The target is a bacterial GrpB family protein: MAELFHLRDVPRAQLDAERDRVLARLRSALPPAADAREVGSTAIPTLPGKGDLDLLVRAPAPAFDATRAALDALFPRDPQQLSCADYQGYRVPSPLGLDIAIQLTVLDGRWDDFLPFLDALRTDPDLLARYAALKRAWDGRPMDAYREAKAAFIRAALAAQRARRSADQRPSRSRRSPQTGPSSAAST

The starting binder was a nanobody, numbered sequentially along its chain: QVQLVESGGGSVQAGGSLRLSCAASGSTFGIVAMGWYRQAPGKQRELVAAIMSDGETNYADFVKGRFTISRDNAKNTVYLQMNSLKPEDTAVYYCKATRTRDYSPLAAVHYWGQGTQVTVSS

Predicted structure:
């Protein structure tokens, strides 16, 4: 029987408490060059989701191996996530029973698209509305099919963002780079 | 969608060898990683070996050079050559494939095979 996708309302206070607990632990254990922050659906107050807490750790290439070693000592790797030389997913135990994930990527590396997507959602109301509508349309439907639909949506949004950046690099034009992107693929 | 078919499992005595195969079919464009995980009874599923589409490999520490992962891109098939097998290698071995476009983990979808039993007797 296939797993179903369900929207959940998790109290913000519970999400905040667990986010702050895990981030404090990361800041004490990770190399100073590593950046850690909340991403994913819960990073945008009006966006529905499964109620999973997603954290992103970005490390410059010289600090990546040390950052991964520190995370390996703290948390189990998540076999449901991508695992390779420049990306690692983790699961974090929660006393409150929340699903918490950490995604580790190389800063400006080939997998470093979480913050650009989050920024696109924060600065484009039409994109945010379409993403929210997608999640509502899939509520109660098979999880694997939802993940495919979500992946297609995110690919299109990131491709459009890249096309805008290429157009902005033409002579006589410039604009600021996107700063954030959400991670729905980071939650299991 | 992607379907994964494993083969090559079975029973061997300690010190023996097995070669696992996993063929991917369906919407295989955009598979960036394939690999093998294992799960013994009562234990969590763990990485054994993975290979990226560019040939980069990743092995679990417990492999210690005994296993070799390889890929035939024309056949969308990954192989795990397992040498010097030990009783502690007894597990169900699962093939995993990760499909994404533009190398985005946000847009990644993961597929699993049904598993193949490997049993290593003393």
């Amino acid at each position: 029987m296939a797993e179903l996708f369900h929207l959940r309302d998790v109290p913000r206070a519970q999400l905040d408490a667990e986010r702050d607990r895990v981030l404090a632990r990361l800041r004490s254990a990770l190399p100073p060059a590593a950046d850690a922050r909340e991403v994913g659906s819960t990073a945008i107050p009006t966006l529905p989701g499964k109620g999973d807490l997603d954290l992103l750790v970005r490390a410059p290439a010289p600090a990546f191996d040390a950052t991964r070693a520190a995370l390996d000592a703290l948390f189990p790797r998540d076999p449901q996530q991508l695992s390779c030389a420049d990306y690692q997913g983790y699961r974090v135990p929660s006393p409150l029973g929340l699903d918490i994930a950490i995604q580790l990527t190389v800063l400006d590396g080939r997998w470093d698209d979480f913050l650009p997507f989050l920024d696109a959602l924060r600065t484009d109301p039409d994109l945010l509305a379409r993403y929210a509508a997608l999640k509502r349309a899939w509520d109660g439907r098979p999880m694997d099919a939802y993940r495919e639909a979500k992946a297609a949506f995110i690919r299109a949004a990131l491709a459009a963002q890249r096309a805008r950046r290429s157009a902005d690099q033409r002579p006589s034009r410039s604009r600021r780079s996107p700063q954030t992107g959400p991670s729905s693929a980071a939650s299991t | 969608q992607v379907q994964l078919v494993e083969s090559g499992g079975g029973s061997v005595q300690a010190g023996g060898s097995l070669r696992l195969s996993c063929a991917a079919s369906g919407s295989t464009f955009g598979i960036v990683a394939m690999g093998w995980y294992r799960q013994a009874p009562g234990k969590q599923r763990e990485l054994v070996a993975a290979i990226m589409s560019d040939g980069e490999t990743n092995y679990a520490d417990f492999v210690k050079g005994r296993f070799t992962i390889s890929r035939d891109n024309a056949k969308n098939t990954v192989y795990l050559q397992m040498n010097s097998l030990k009783p502690e290698d007894t597990a169900v071995y699962y093939c995993k494939a990760t499909r994404t476009r533009d190398y985005s983990p946000l847009a990644a979808v993961h597929y699993w095979g049904q598993g193949t039993q490997v049993t290593v007797s003393s």

All structures here were modelled, and every statement about binding is a prediction drawn from them rather than a measurement.

## Round 1: Ser104His

The binder's Ser104, in CDR3, hydrogen-bonded to target Asp113. The Ser104His variant's predicted binding underperformed the parent's. Histidine kept that bond and reached target Leu158, but binder Asp102 lost its salt bridge to target Arg162, and binder Leu106 its packing on Asp113. The larger ring may have crowded the loop.

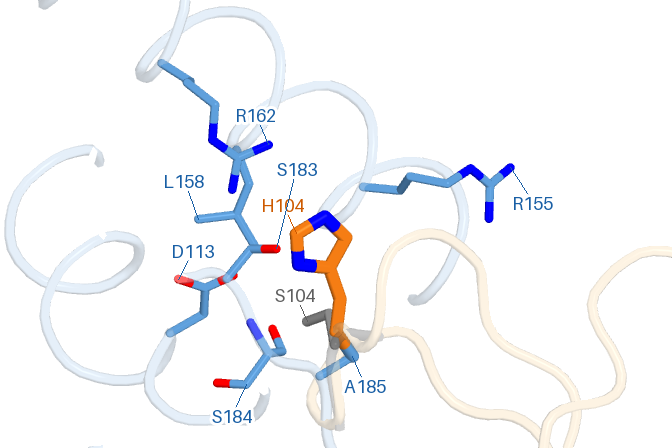
Ser104His (old side chain gray, new orange) with target residues in blue, including Asp113, Leu158 and Arg162. Only one of the repeated predictions is pictured each time, with dashes for its possible hydrogen bonds; the text goes by what most predictions agree on, which may be fewer bonds.

## Round 2: Asp102Trp

Asp102, in CDR3, lay against target Arg162 and formed a salt bridge with it. The binder with Asp102Trp was predicted to bind less well than the parent. Tryptophan packed on target Arg155 and Ala159 instead, and its bulk may have suited this helix face poorly.

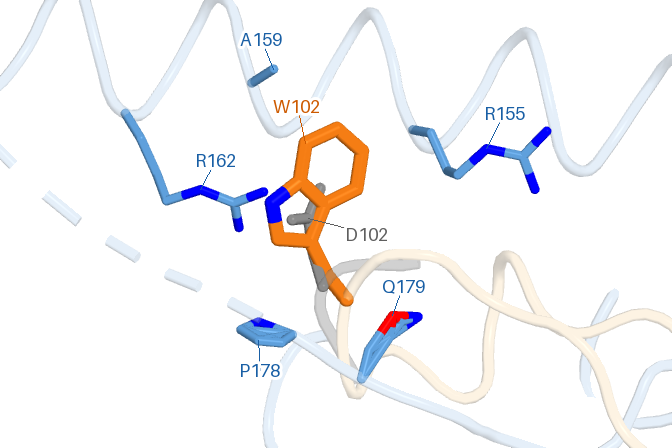
Asp102Trp with target Arg155, Ala159 and Arg162.

## Round 3: Arg101Tyr

Arg101, in CDR3, rested on target Arg155, bringing two positive charges together. As a result of Arg101Tyr, predicted affinity rose, and this variant became the parent. Tyrosine still packed on Arg155, although binder Ala107 no longer did. A neutral aromatic ring can lie against arginine without repelling it, which probably explained the gain.

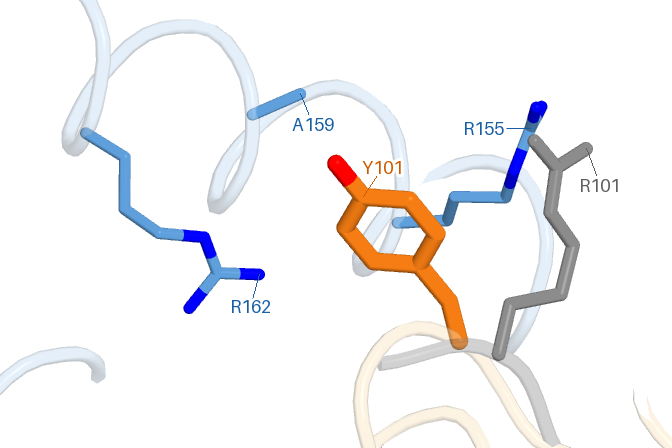
Arg101Tyr with target Arg155, Ala159 and Arg162.

## Round 4: Ser104Asp

In the new parent, Ser104 only grazed target Asp113 and Leu158. The Ser104Asp variant showed far poorer predicted binding. It could not be placed reliably on the target, so its contacts were unknown. A negative charge beside Asp113 was a plausible cause.

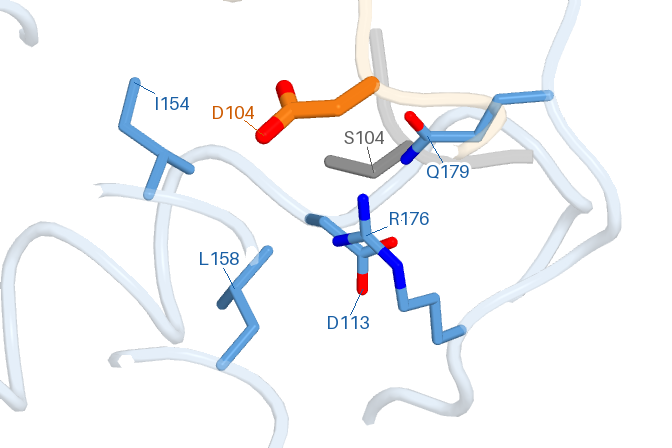
Ser104Asp with target Asp113, Ile154 and Leu158.

## Round 5: Thr98Glu

Thr98, in CDR3, made slight contact with target Leu82. The Thr98Glu variant's modelled binding fell far below the parent's. Glutamate packed on Leu82 and binder Trp112 on target Gln80, but binder Lys96 lost its hydrogen bond to the backbone of target Pro79. A carboxylate beside leucine, with no charged partner, was probably costly.

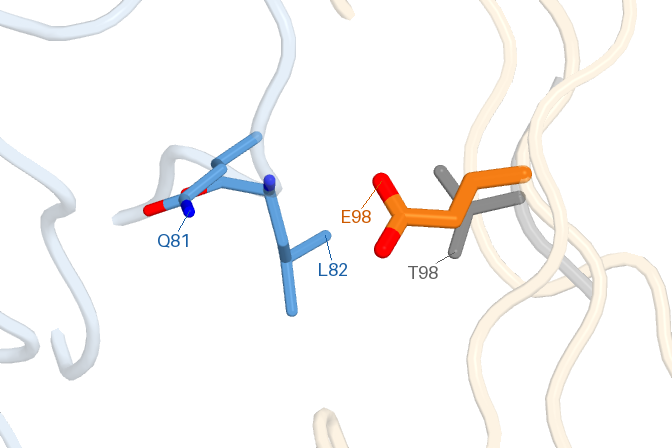
Thr98Glu with target Gln81 and Leu82.

## Round 6: Ser104Tyr

This swap returned to the serine lying loosely beside target Asp113 and Leu158. The binder with Ser104Tyr was predicted to underperform the parent. Tyrosine packed on both residues, and binder Ala107 gained contact with target Ile154, so the contacts did not explain the loss. All three replacements were larger than serine, suggesting limited room.

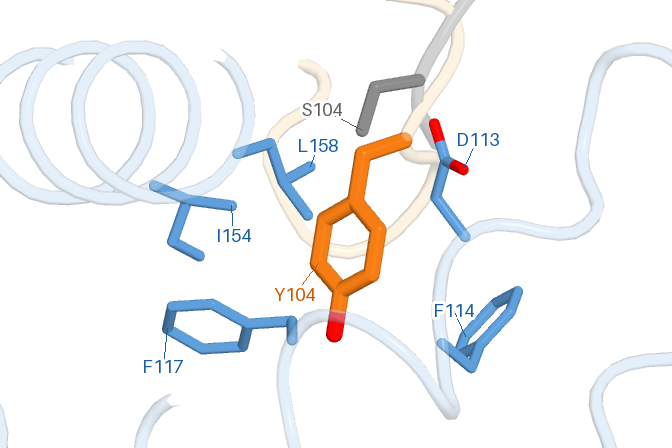
Ser104Tyr with target Asp113, Ile154 and Leu158.

## Round 7: Tyr103Gly

Tyr103, in CDR3, packed against target Arg110 and Trp111. With Tyr103Gly, predicted affinity dropped. Glycine hardly reached either residue, though binder His110 gained packing on target Gln80. Removing the ring probably cost useful contact surface and may have loosened the loop.

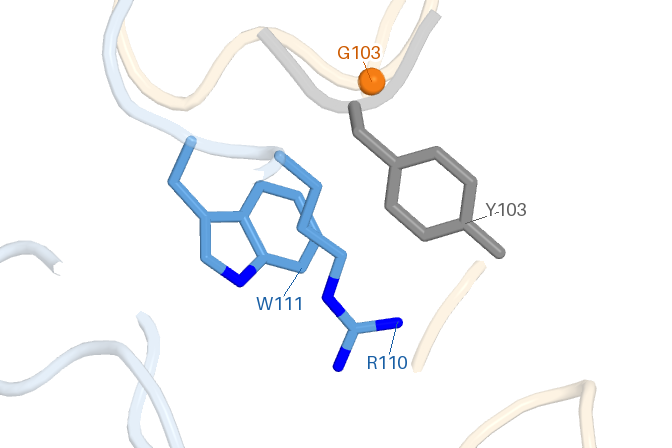
Tyr103Gly with target Arg110 and Trp111.

## Round 8: Tyr103Ile

Here a branched aliphatic side chain replaced the same ring on target Arg110 and Trp111. The Tyr103Ile variant showed much poorer predicted binding. No dependable model of the complex emerged. Hydrophobicity alone apparently could not stand in for a flat aromatic face.

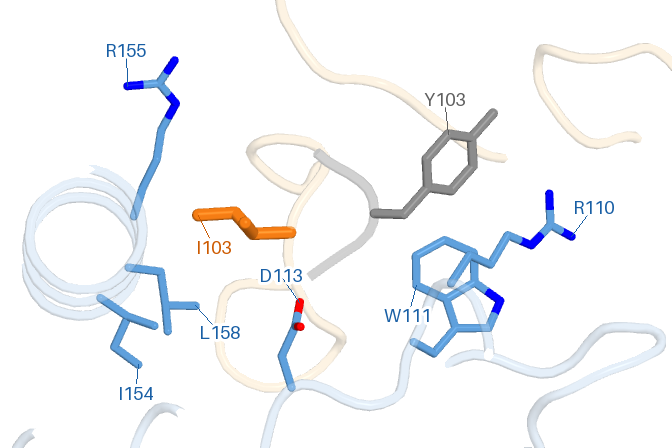
Tyr103Ile with target Arg110, Trp111 and Asp113.

## Round 9: Arg99Tyr

Arg99, in CDR3, formed a salt bridge with target Glu148. The Arg99Tyr variant's predicted binding trailed the parent's by a wide margin. Tyrosine merely brushed target Arg155. Binder His110 gained packing on target Gln80, while binder Arg45 lost contact with target Pro79. The swap that had helped at position 101 here removed an attractive charge pair, the likely reason for the decline.

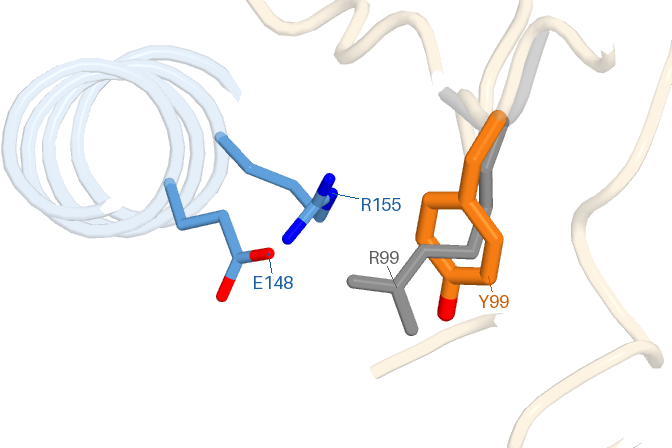
Arg99Tyr with target Glu148 and Arg155.

## Round 10: Lys96Ile

Lys96, at the base of CDR3, hydrogen-bonded to the backbone of target Pro79 and Gln81. The binder with Lys96Ile was predicted to bind far more weakly than the parent. Isoleucine made no lasting contact and the binder shifted, its framework losing both Arg45's packing on Pro79 and Trp112's hydrogen bond to target Gln80. Lysine's amino group probably anchored this target loop, which a hydrocarbon side chain could not do.

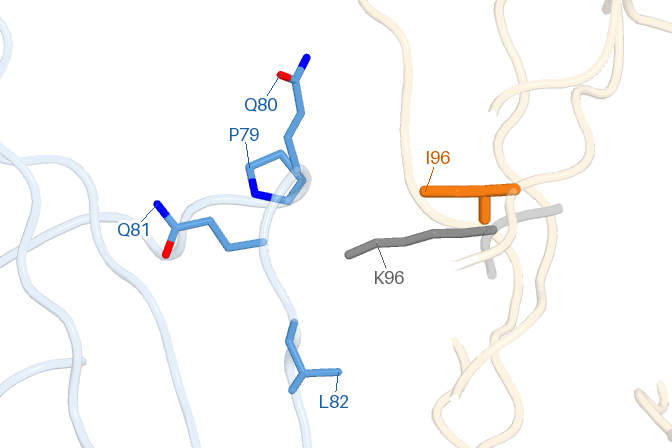
Lys96Ile with target Pro79, Gln80, Gln81 and Leu82.

## Round 11: Tyr103Leu

Leucine was next to replace the tyrosine resting on target Arg110 and Trp111. As a result of Tyr103Leu, computed affinity declined. The binder moved, and leucine packed on target Arg155 instead. Binder Val32 and Ser104 picked up Trp111, but the binder lost contacts with target Pro79, Phe114 and Arg162. The ring seemed to help hold the loop in position.

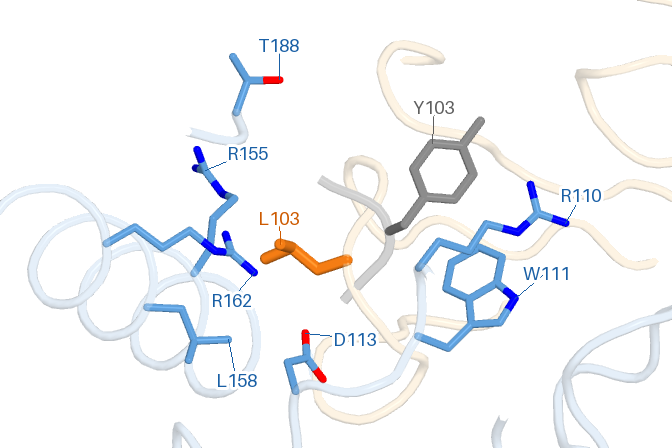
Tyr103Leu with target Arg110, Trp111 and Arg155.

## Round 12: Pro105Val

Pro105, in CDR3, sat against the target's aromatic Tyr87, Trp111 and Phe114. The Pro105Val variant showed better predicted binding and became the parent, carrying Arg101Tyr with it. Valine kept the packing on Tyr87 and Trp111, gave up Phe114 and made a backbone hydrogen bond to target Asp113. Binder Ala107 also gained packing on target Ile154. Proline has no backbone NH, so valine probably helped by supplying that donor while staying compact and nonpolar.

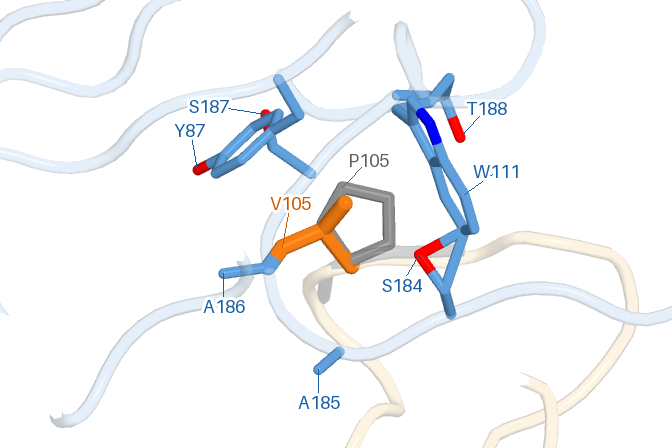
Pro105Val with target Tyr87 and Trp111.

## Round 13: Tyr103Ile

This swap was repeated on the new parent, where Tyr103 still packed on target Arg110 and Trp111. The Tyr103Ile variant's predicted binding again fell far short of the parent's. In a shifted arrangement, isoleucine packed on target Arg155 and hydrogen-bonded through its backbone to target Arg162. Some new contacts formed elsewhere, but binder Arg99 and Asp102 lost their salt bridges and binder Tyr101 its hydrogen bond to Arg162. This reinforced the inference that the ring positioned the loop.

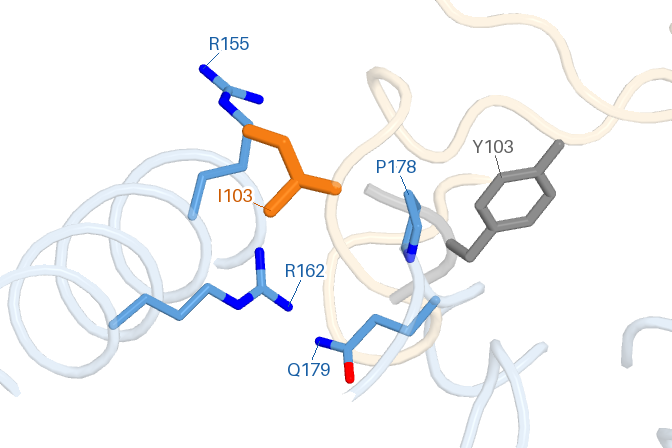
Tyr103Ile, with the old binder overlaid on the new pose, near target Arg155 and Arg162.

## Round 14: Asp102Gly

Asp102 still formed its salt bridge with target Arg162. The binder with Asp102Gly roughly matched the parent in predicted binding, and the parent was kept. Glycine made no persistent contact and the binder shifted. The bridge apparently contributed little, perhaps because binder Tyr101 also engaged Arg162 in this parent.

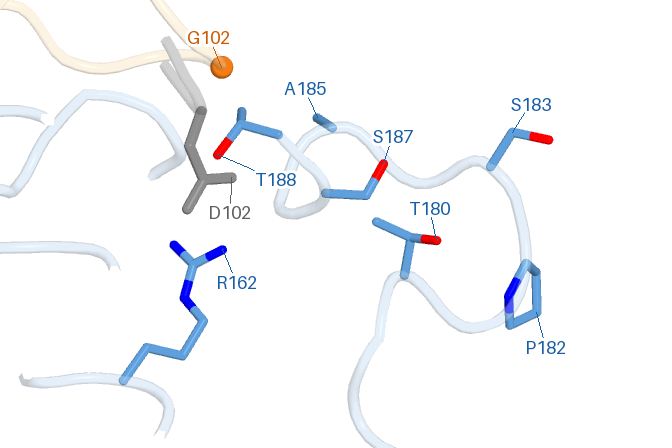
Asp102Gly with target Arg162.

## Round 15: Asp102Met

Methionine then replaced the same aspartate paired with target Arg162. With Asp102Met, predicted affinity was neither appreciably gained nor lost, and the parent stayed. Methionine packed on Arg162 without a charge pair. With the bridge dispensable twice, tryptophan's earlier loss more likely reflected its bulk, or the different parent.

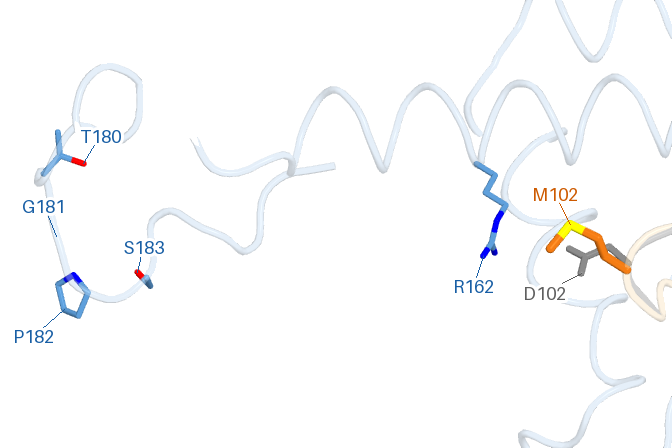
Asp102Met with target Arg162.

## Round 16: His110Tyr

His110, in CDR3, hydrogen-bonded to the backbone of target Gln80 and packed on Gln81 and Leu82. The His110Tyr variant showed poorer predicted binding. Tyrosine packed on all three but bonded to the backbone of Leu82 instead, and binder Tyr101 lost its bond to target Arg162. The longer side chain may have nudged CDR3 out of its preferred fit.

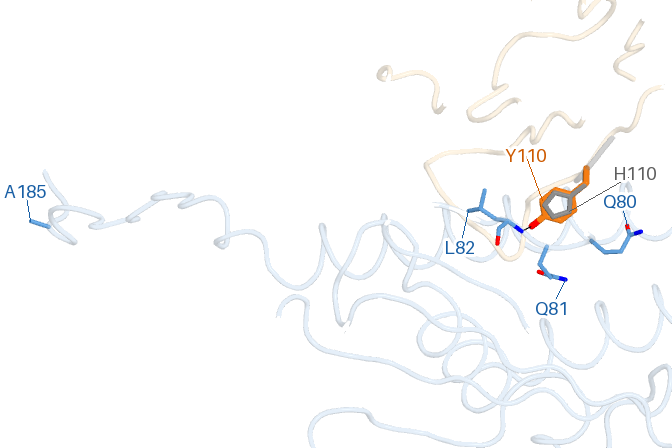
His110Tyr with target Gln80, Gln81 and Leu82.

## Round 17: Leu106Phe

Leu106, in CDR3, packed on target Asp113, Phe114, Phe117 and Ile154, and its backbone hydrogen-bonded to Asp113. The Leu106Phe variant's modelled binding underperformed the parent's. Phenylalanine kept the hydrophobic partners, and binder Val32 reached target Trp111, but both contacts with Asp113 disappeared. The larger ring probably held the backbone away from that aspartate.

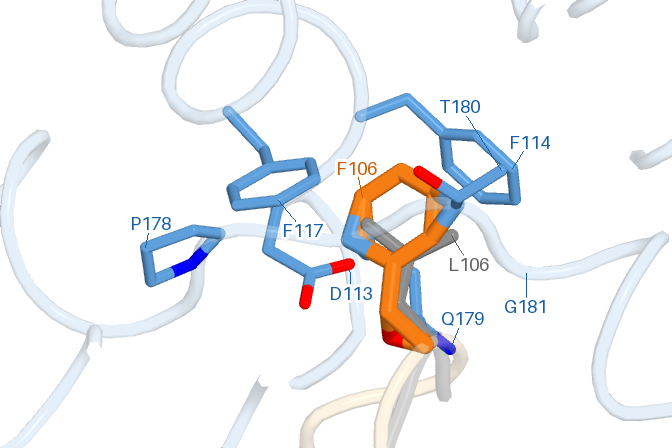
Leu106Phe with target Asp113, Phe114 and Phe117.

## Round 18: Ala107His

Ala107, in CDR3, packed against target Ile154. The binder with Ala107His was predicted to bind far worse than the parent. Its placement on the target was too uncertain to read contacts from. There may have been room for only a small side chain against this helix.

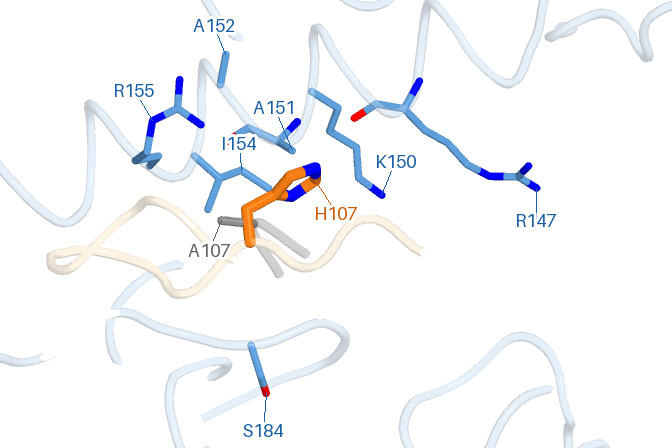
Ala107His, overlaid on the parent's pose, with target Ala151, Ile154 and Arg155.

## What the predictions favored

The best design was Arg101Tyr+Pro105Val, with a confidently modelled interface and far better predicted binding than the starting nanobody: QVQLVESGGGSVQAGGSLRLSCAASGSTFGIVAMGWYRQAPGKQRELVAAIMSDGETNYADFVKGRFTISRDNAKNTVYLQMNSLKPEDTAVYYCKATRTYDYSVLAAVHYWGQGTQVTVSS

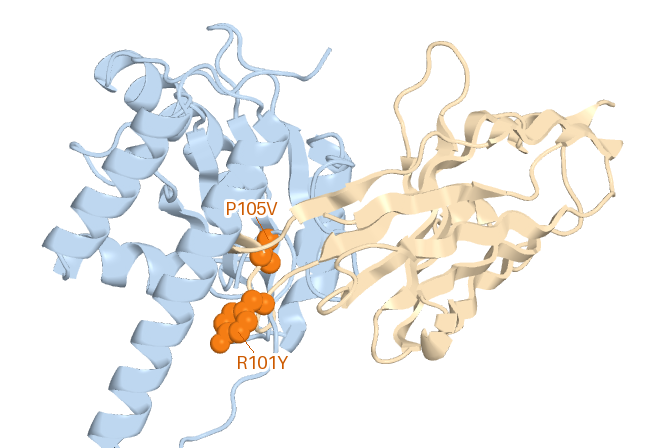
The final complex, with the target pale blue, the binder pale orange and the changed side chains as orange spheres.

CDR3 carried most of the interface. The predictions favored a neutral aromatic at binder position 101 against target Arg155, tyrosine at 103 on target Arg110 and Trp111, and a positive charge at 99 facing target Glu148. They favored valine at 105 and leucine at 106, whose side chains met the target's aromatic patch while their backbones bonded to its Asp113. Along the target loop from Pro79 to Leu82, binder Lys96 and His110 were best kept as backbone hydrogen-bonding partners. The salt bridges from the binder's CDR2 residues Asp54 and Glu56 to target Arg110 persisted but were never tested.

Binder position 102 tolerated glycine or methionine, though tryptophan fared worse on the starting design. The predictions disfavored larger side chains at 104, 106 and 107, aliphatic residues or glycine at 103, acidic residues at 98 and 104, and a positive charge at 101 beside target Arg155.